# Designing a nanobody against a Bacteroidales DUF3408 protein

A cysteine sits among charged, polar and hydrophobic neighbours on a helical surface of the target, a DUF3408 domain-containing protein from Bacteroidales (the sequence may be one domain of it). Nothing here comes from an assay: structures and effects on binding are all computed.

Target: MKTEPKATRSKTKKIKNSSDYREVFLTNTQASNRSHVYIDREIVDCIKRYLPIIAPGVSVSGYLSNIFKDHIQCHWNKIHELYINESVKPLKRM

Starting nanobody: QVQLVESGGGLVRTGGSLRLSCAASGSTSSIRYFKWYRQAPGLQREWIATIPRYSPIDYASSVEGRFTGSRENEETVYLYLNNLEPEDTAVYYCEVGVGISARSYWGQGTQVTVSS

Predicted starting complex, target first:
Amino acid sequence: MKTEPKATRSKTKKIKNSSDYREVFLTNTQASNRSHVYIDREIVDCIKRYLPIIAPGVSVSGYLSNIFKDHIQCHWNKIHELYINESVKPLKRM
Amino acid sequence: QVQLVESGGGLVRTGGSLRLSCAASGSTSSIRYFKWYRQAPGLQREWIATIPRYSPIDYASSVEGRFTGSRENEETVYLYLNNLEPEDTAVYYCEVGVGISARSYWGQGTQVTVSS
């Protein structure tokens, strides 16, 4: 008898759509025009531990690019609001 | 292809509260975010809140502290409207961004009317 809830809660195909995370973050993205930035070593070291396991063909730079793209796309309205609010402030004098 | 239905609008008195909902159907597995907007007659559409799938909710400064977004599940989000004032009167719209390109789909809107 294997009618345990295991199948109904650990594998809800609609809800447990791991392809969503993979489609957004774990796609192999290779850009020829790239730029350098410094990121805390602790963060990069953490990514280097798990990324080769969950997505062996995805580079750290590709993964980070996917994350930053998602952030900018999702938060563009707030970023724009902050930009407008700060760009109209007068230059402060001491 | 994603279809959106907003609901929960209505007539309330100043100081009242409403809960709006946005329900998505169709190819919902690639939804990246839900956004709430409102549009009063004769005005441009105003962004209110963004409810991303993988990051914190953003609010426009004009509604911060009074409106709260929440995610019920992958296909349904809410917008709680508290301490409503007449200037909050508008049609409230939901937008979803879908897929890598964040293609937009919009609902029909739900009317919120705040009387004094």

Numbering is sequential along each chain rather than by an antibody scheme. The binder's CDR1 and CDR2 face a patch running from target Asp20 and Val24 to that cysteine, Cys74, while its framework reaches target Asn77, Lys78 and Glu81. Each design edits the baseline, the best design so far, which begins as the starting nanobody.

1. Y59E, in CDR2, leaves predicted binding about the same. Binder Tyr59 hydrogen-bonds to target Lys78 through its backbone, and glutamate keeps that bond. A main-chain contact asks little of the side chain, which probably explains the tolerance. The baseline stays.

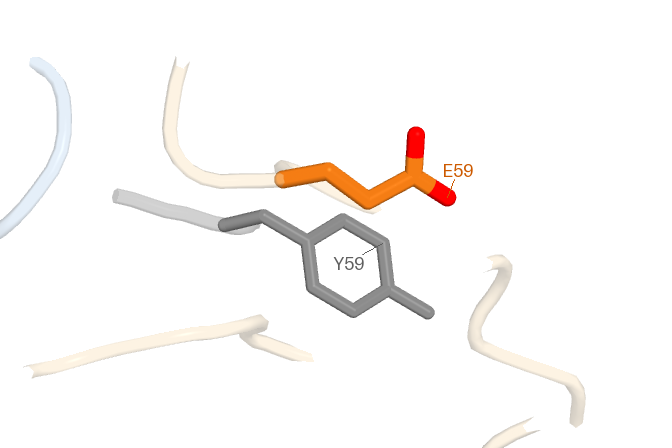
Y59E, with the old side chain gray and the new one orange; target residues, blue in close-ups, are too distant to appear here. Here and below, any dashes link polar atoms that lie close in one sampled model; some don't hold up in repeat predictions, and the text doesn't count them.

2. With R32S in CDR1 and S55R in CDR2, the design is predicted to bind worse. Binder Arg32 had rested against target Val24, formed a salt bridge with Asp70 and hydrogen-bonded to Gln73, while binder Ser55 bonded to target His75. The new complex cannot be placed reliably, so either edit could be responsible. Both are dropped.

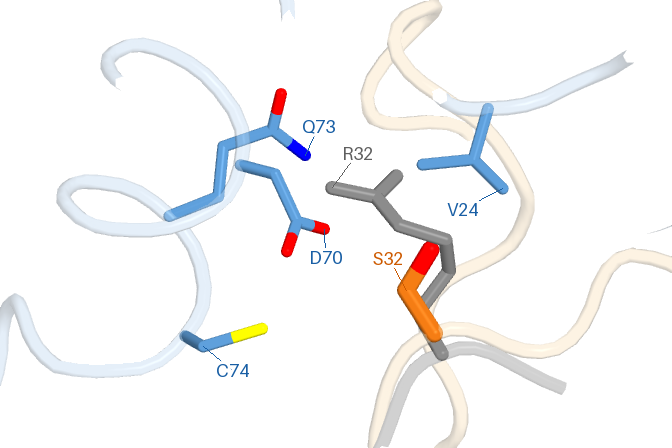
R32S with target Val24, Asp70, Gln73 and Cys74.

3. S29Q in CDR1 and D58L in CDR2 are together expected to reduce affinity sharply. Binder Ser29 only grazed target Asp20, but binder Asp58 hydrogen-bonded to target His75 and lay against Lys78. Leucine cannot make that bond, although without a dependable model of the complex this cause is speculative. Neither edit is kept.

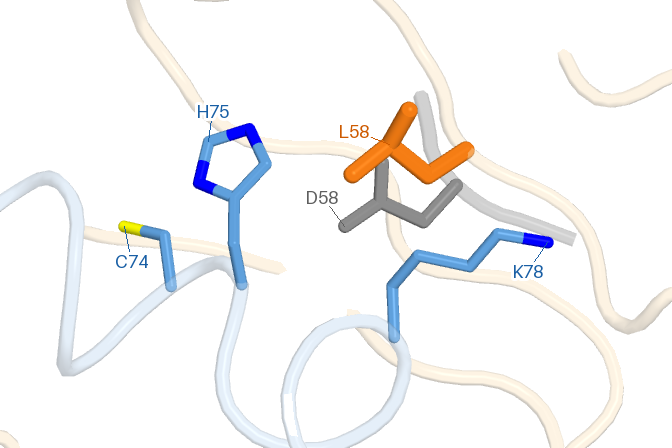
D58L with target Cys74, His75 and Lys78.

4. S30I in CDR1, combined with S55N, ranks about level with the baseline. Binder Ile30 settles against target Asp20 and Val24, where serine made only glancing contacts. Binder Asn55 still touches target His75 but moves its hydrogen bond to Asp70, and binder Tyr54 loses its packing with target Tyr21. Gains and losses may cancel, and the baseline stands.

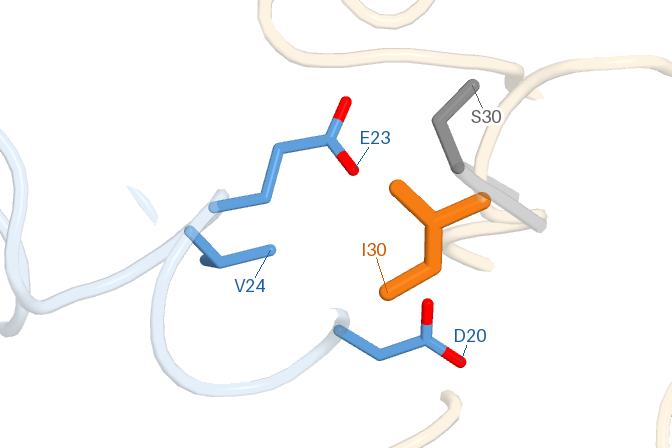
S30I with target Asp20, Glu23 and Val24.

5. Pairing S55N with P56Y in CDR2 is predicted to weaken binding. Binder Ser55 had bonded to target His75, with binder Pro56 brushing the same ring, and the new arrangement is uncertain. Since Asn55 was tolerated alongside Ile30, suspicion falls on replacing a loop-stiffening proline with bulky tyrosine. The pair is discarded.

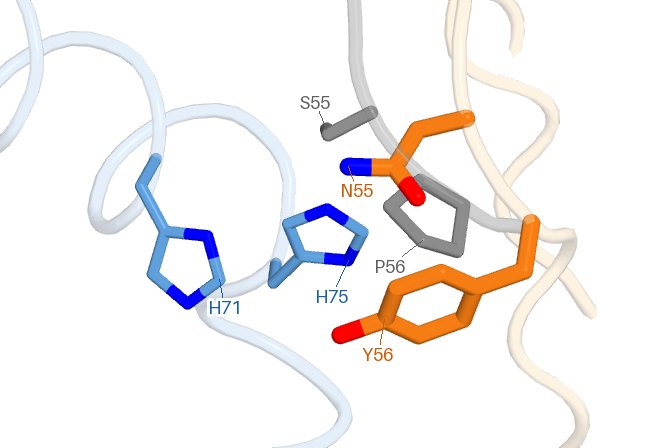
P56Y and S55N with target His71 and His75.

6. I100L, in CDR3, makes little difference to predicted affinity. Binder Ile100 skims target Glu23, Lys69 and Gln73, and leucine skims Val24 and Gln73. Exchanging similar hydrophobic side chains at so loose a contact seems to matter little, and the baseline is unchanged.

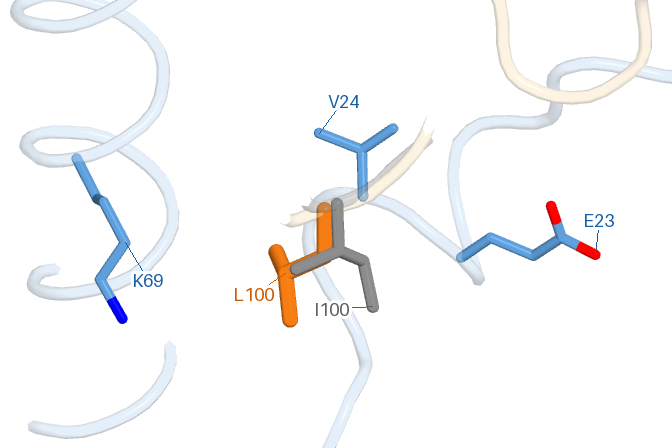
I100L with target Glu23, Val24 and Lys69.

7. P52D in CDR2, together with I100L, is expected to give a weaker binder, and no trustworthy pose emerges. I100L alone was neutral, which points to P52D. Binder Pro52 lay against target Cys74, and a charged carboxylate probably suits that nonpolar contact poorly. Both edits are left behind.

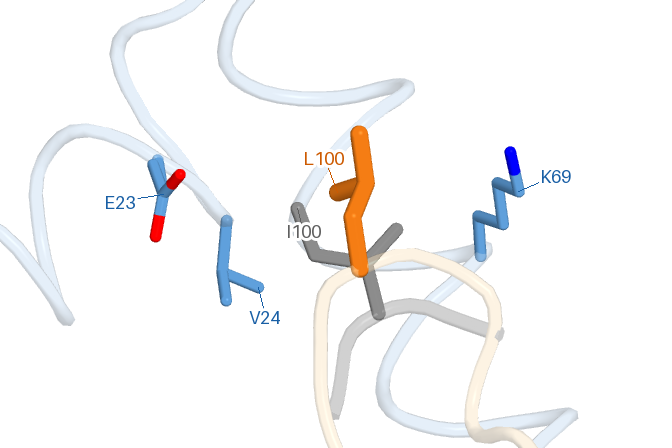
I100L with target Glu23, Val24 and Lys69.

8. The design carrying S29P and P52F ranks lower, and its docking is uncertain. Phenylalanine may be too large for the place binder Pro52 occupies beside target Cys74, or the new proline may distort CDR1. These possibilities cannot be separated, and neither edit goes forward.

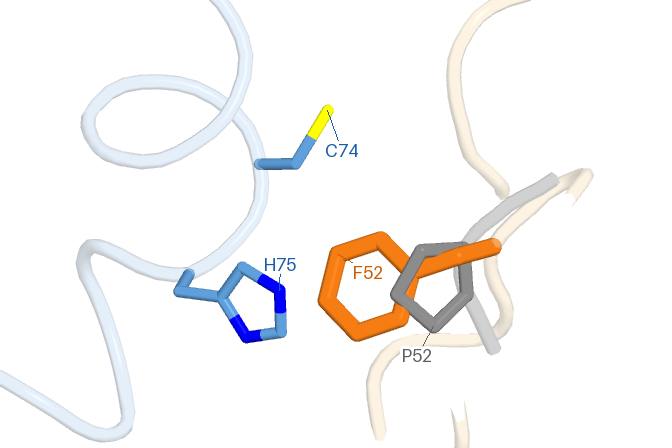
P52F with target Cys74 and His75.

9. S55T is predicted to bind about as well as the baseline. Threonine retains a hydroxyl, and the hydrogen bond from binder position 55 to target His75 survives. The added methyl brings no evident benefit, so serine stays.

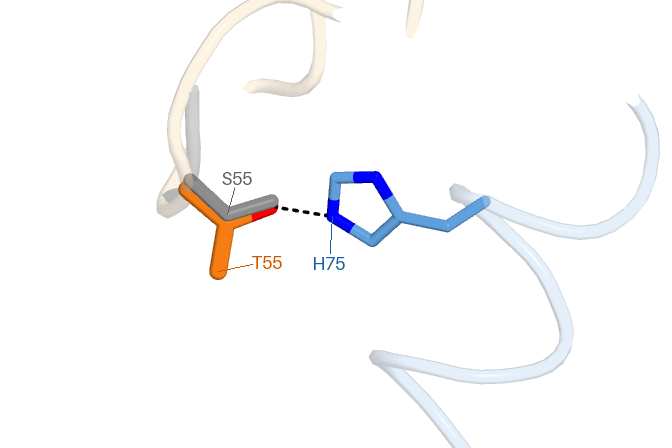
S55T with target His75.

10. S29V with I100L is expected to enhance affinity. Binder Val29 shifts its light contact from target Asp20 to Glu23, and binder Leu100 remains loosely engaged. The gains lie nearby: binder Ser30 now rests against target Asp20 and bonds through its backbone to Glu23, and binder Arg53 bonds to target Asn17. As I100L alone was neutral, Val29 may be reseating CDR1, perhaps with help from leucine. This becomes the baseline.

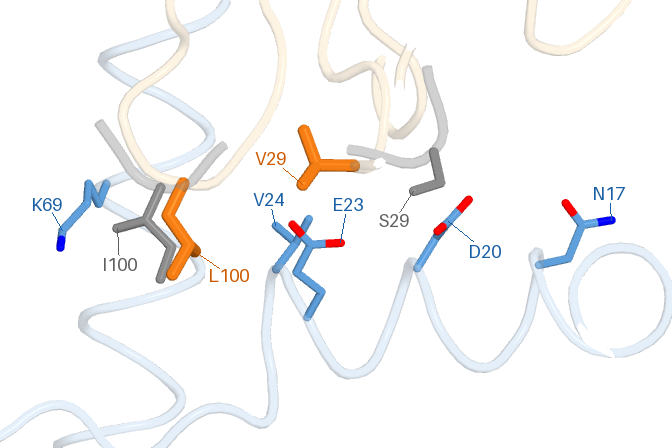
I100L and S29V with target Asn17, Asp20, Glu23, Val24 and Lys69.

11. S30V is predicted to strengthen binding. The binder gives up a side-chain hydrogen bond to target Glu23 but keeps the backbone bond, and its packing extends from Asp20 to Glu23 and Val24. A compact hydrophobic group apparently gains more here than the hydroxyl offered. Val30 joins the baseline.

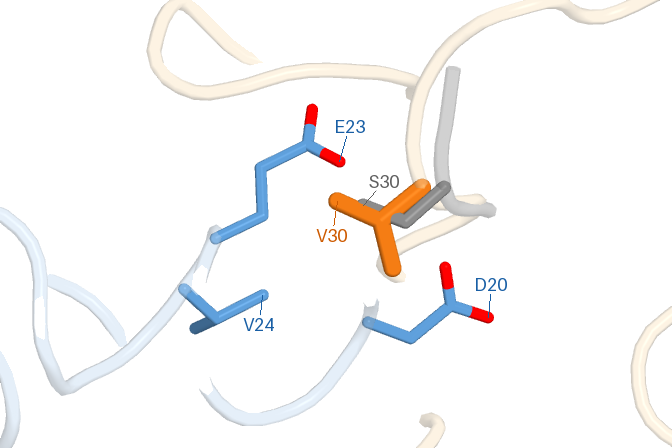
S30V with target Asp20, Glu23 and Val24.

12. Y54N, in CDR2, is expected to make a much weaker binder. In the baseline, binder Tyr54 lies against target Tyr21, Val24 and Phe25 and hydrogen-bonds to the Tyr21 backbone. Asparagine holds no lasting contact, presumably being too short and polar to cover this hydrophobic patch. Tyrosine is retained.

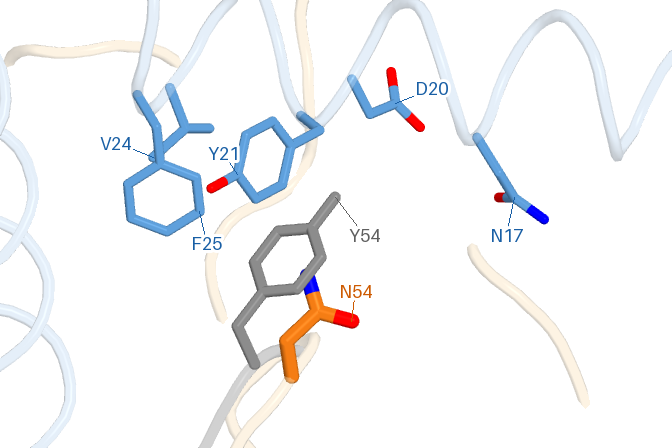
Y54N with target Asn17, Asp20, Tyr21, Val24 and Phe25.

13. R32W and Y33A, both in CDR1, rank far lower, and the complex has no reliable geometry. Tryptophan cannot replace the salt bridge from binder Arg32 to target Asp70, and alanine removes the ring that binder Tyr33 laid against target Cys74. Either change could contribute, and both are dropped.

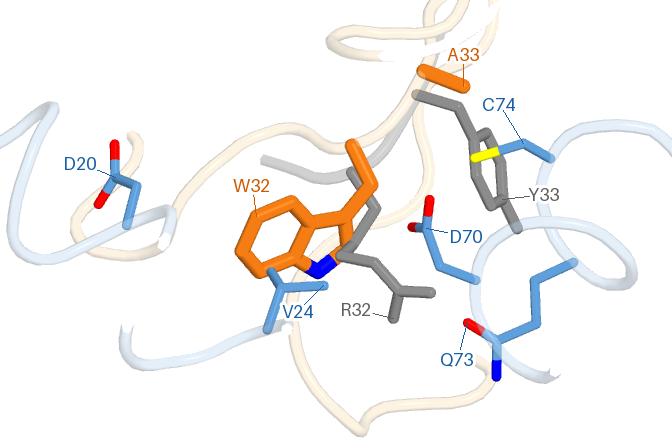
R32W and Y33A with target Asp20, Val24, Asp70, Gln73 and Cys74.

14. V30M is predicted to bind far worse. Methionine still touches target Asp20, Glu23 and Val24, but the backbone bond to Glu23 disappears, and binder Arg32 and Tyr54 both lose contact with Val24. The longer side chain may push its neighbours away from the target. Valine stays.

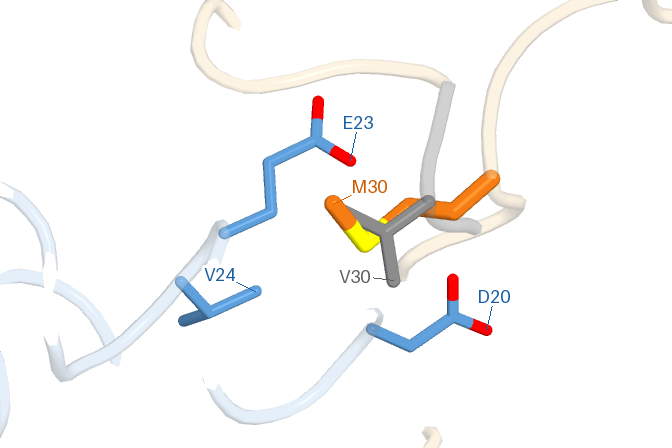
V30M with target Asp20, Glu23 and Val24.

15. R32L, with T50V in CDR2, is predicted to bind better. Binder Leu32 keeps the contact with target Val24 but forfeits arginine's bonds to Asp70 and Gln73. Binder Val50 sits against target Cys74, which threonine only brushed. Binder Tyr33 gains contact with target Gln73, and binder Lys35 reaches Cys74 and bonds to the Gln73 backbone. A closer fit here seems to outweigh the losses, which include binder Tyr54 leaving target Val24 and binder Asp58 leaving target His75. Neither edit can be credited alone, and both enter the baseline.

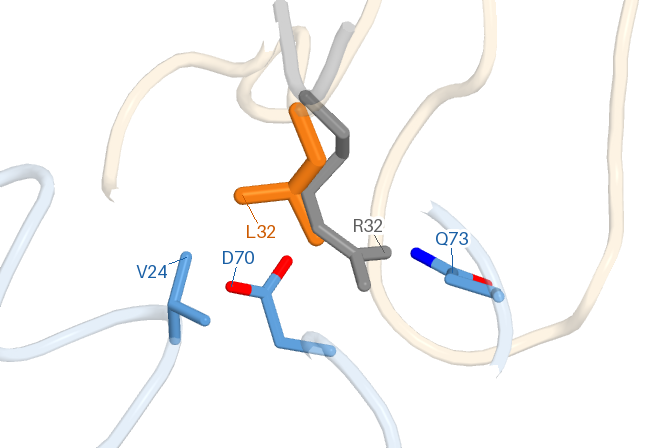
R32L with target Val24, Asp70 and Gln73.

16. Y33D is expected to reduce affinity greatly. Binder Tyr33 covered target Gln73 and Cys74, whereas aspartate reaches only Cys74. Binder Val50 also loses that cysteine, and binder Val30 loses its backbone bond to target Glu23. Binder Asp58 regains target His75 and Lys78, but this apparently cannot offset trading a broad ring for a small charge. The baseline stands.

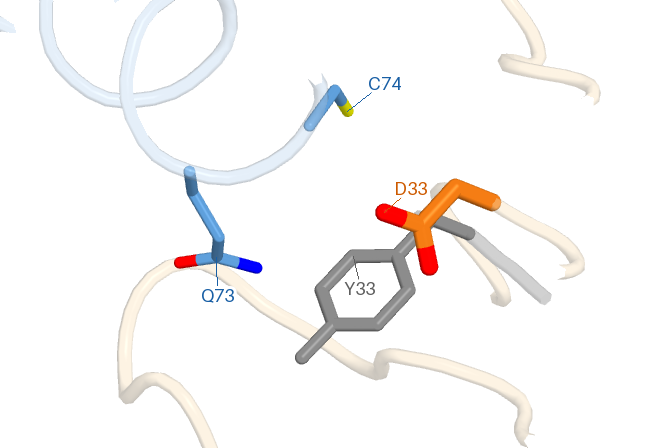
Y33D with target Gln73 and Cys74.

17. R53K, in CDR2, ranks about the same. Lysine preserves the binder's packing and salt bridge with target Asp20, suggesting that either positive side chain serves. The hydrogen bond to target Asn17 goes, and the binder's Glu74 comes near the like-charged Asp20, without a clear net cost. Arginine remains.

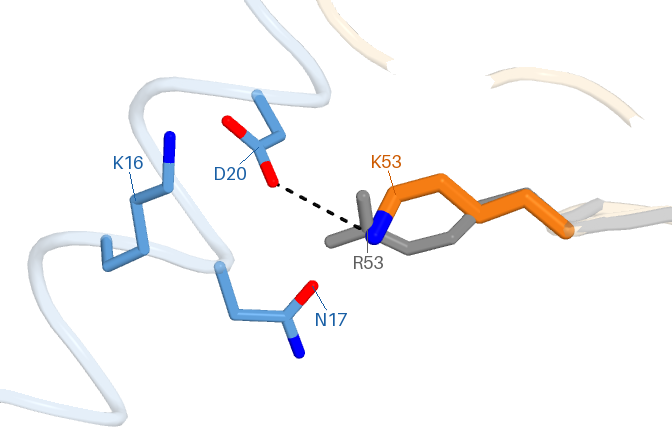
R53K with target Lys16, Asn17 and Asp20.

The best design overall is design 15, carrying S29V, S30V, R32L, T50V and I100L. It ranks far higher than the start, and its predicted interface is moderately confident.

Final nanobody: QVQLVESGGGLVRTGGSLRLSCAASGSTVVILYFKWYRQAPGLQREWIAVIPRYSPIDYASSVEGRFTGSRENEETVYLYLNNLEPEDTAVYYCEVGVGLSARSYWGQGTQVTVSS

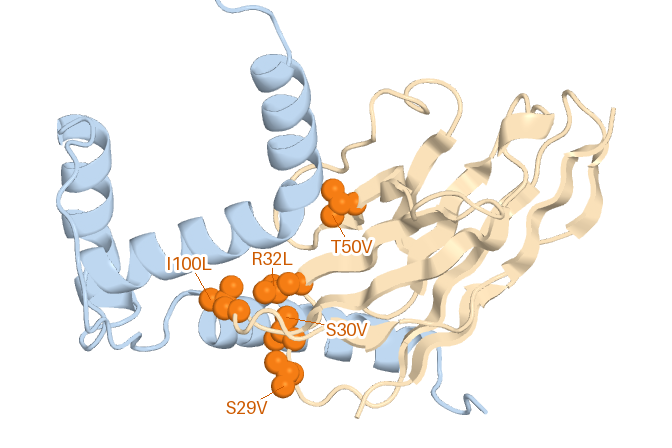
The final complex, with the target pale blue, the binder pale orange and side chains that differ from the start as orange spheres.

The predictions favor a binder that covers two nonpolar spots. Around target Val24, they favor aliphatic side chains: binder Val30, Leu32 and Leu100, with Val29 alongside and the ring of Tyr54 against target Tyr21 and Phe25. Around target Cys74, they favor aromatic Tyr33 with compact Val50 and Pro52.

Polar contacts complete the modelled interface. Binder position 53 suits a positive charge facing target Asp20, and position 55 a small polar group near target His75. Binder Lys35 bonds to target Gln73 and Asn77, while framework Trp47 and Ser61 meet target Lys78 and Glu81 respectively, though these three binder positions go untested. The salt bridge to target Asp70 appears dispensable when Leu32 and Val50 arrive together.

The predictions argue most clearly against methionine at binder position 30 and against trading Tyr33 or Tyr54 for short polar or charged residues. Evidence from paired edits also counsels caution in replacing binder Pro52, Pro56 or Asp58.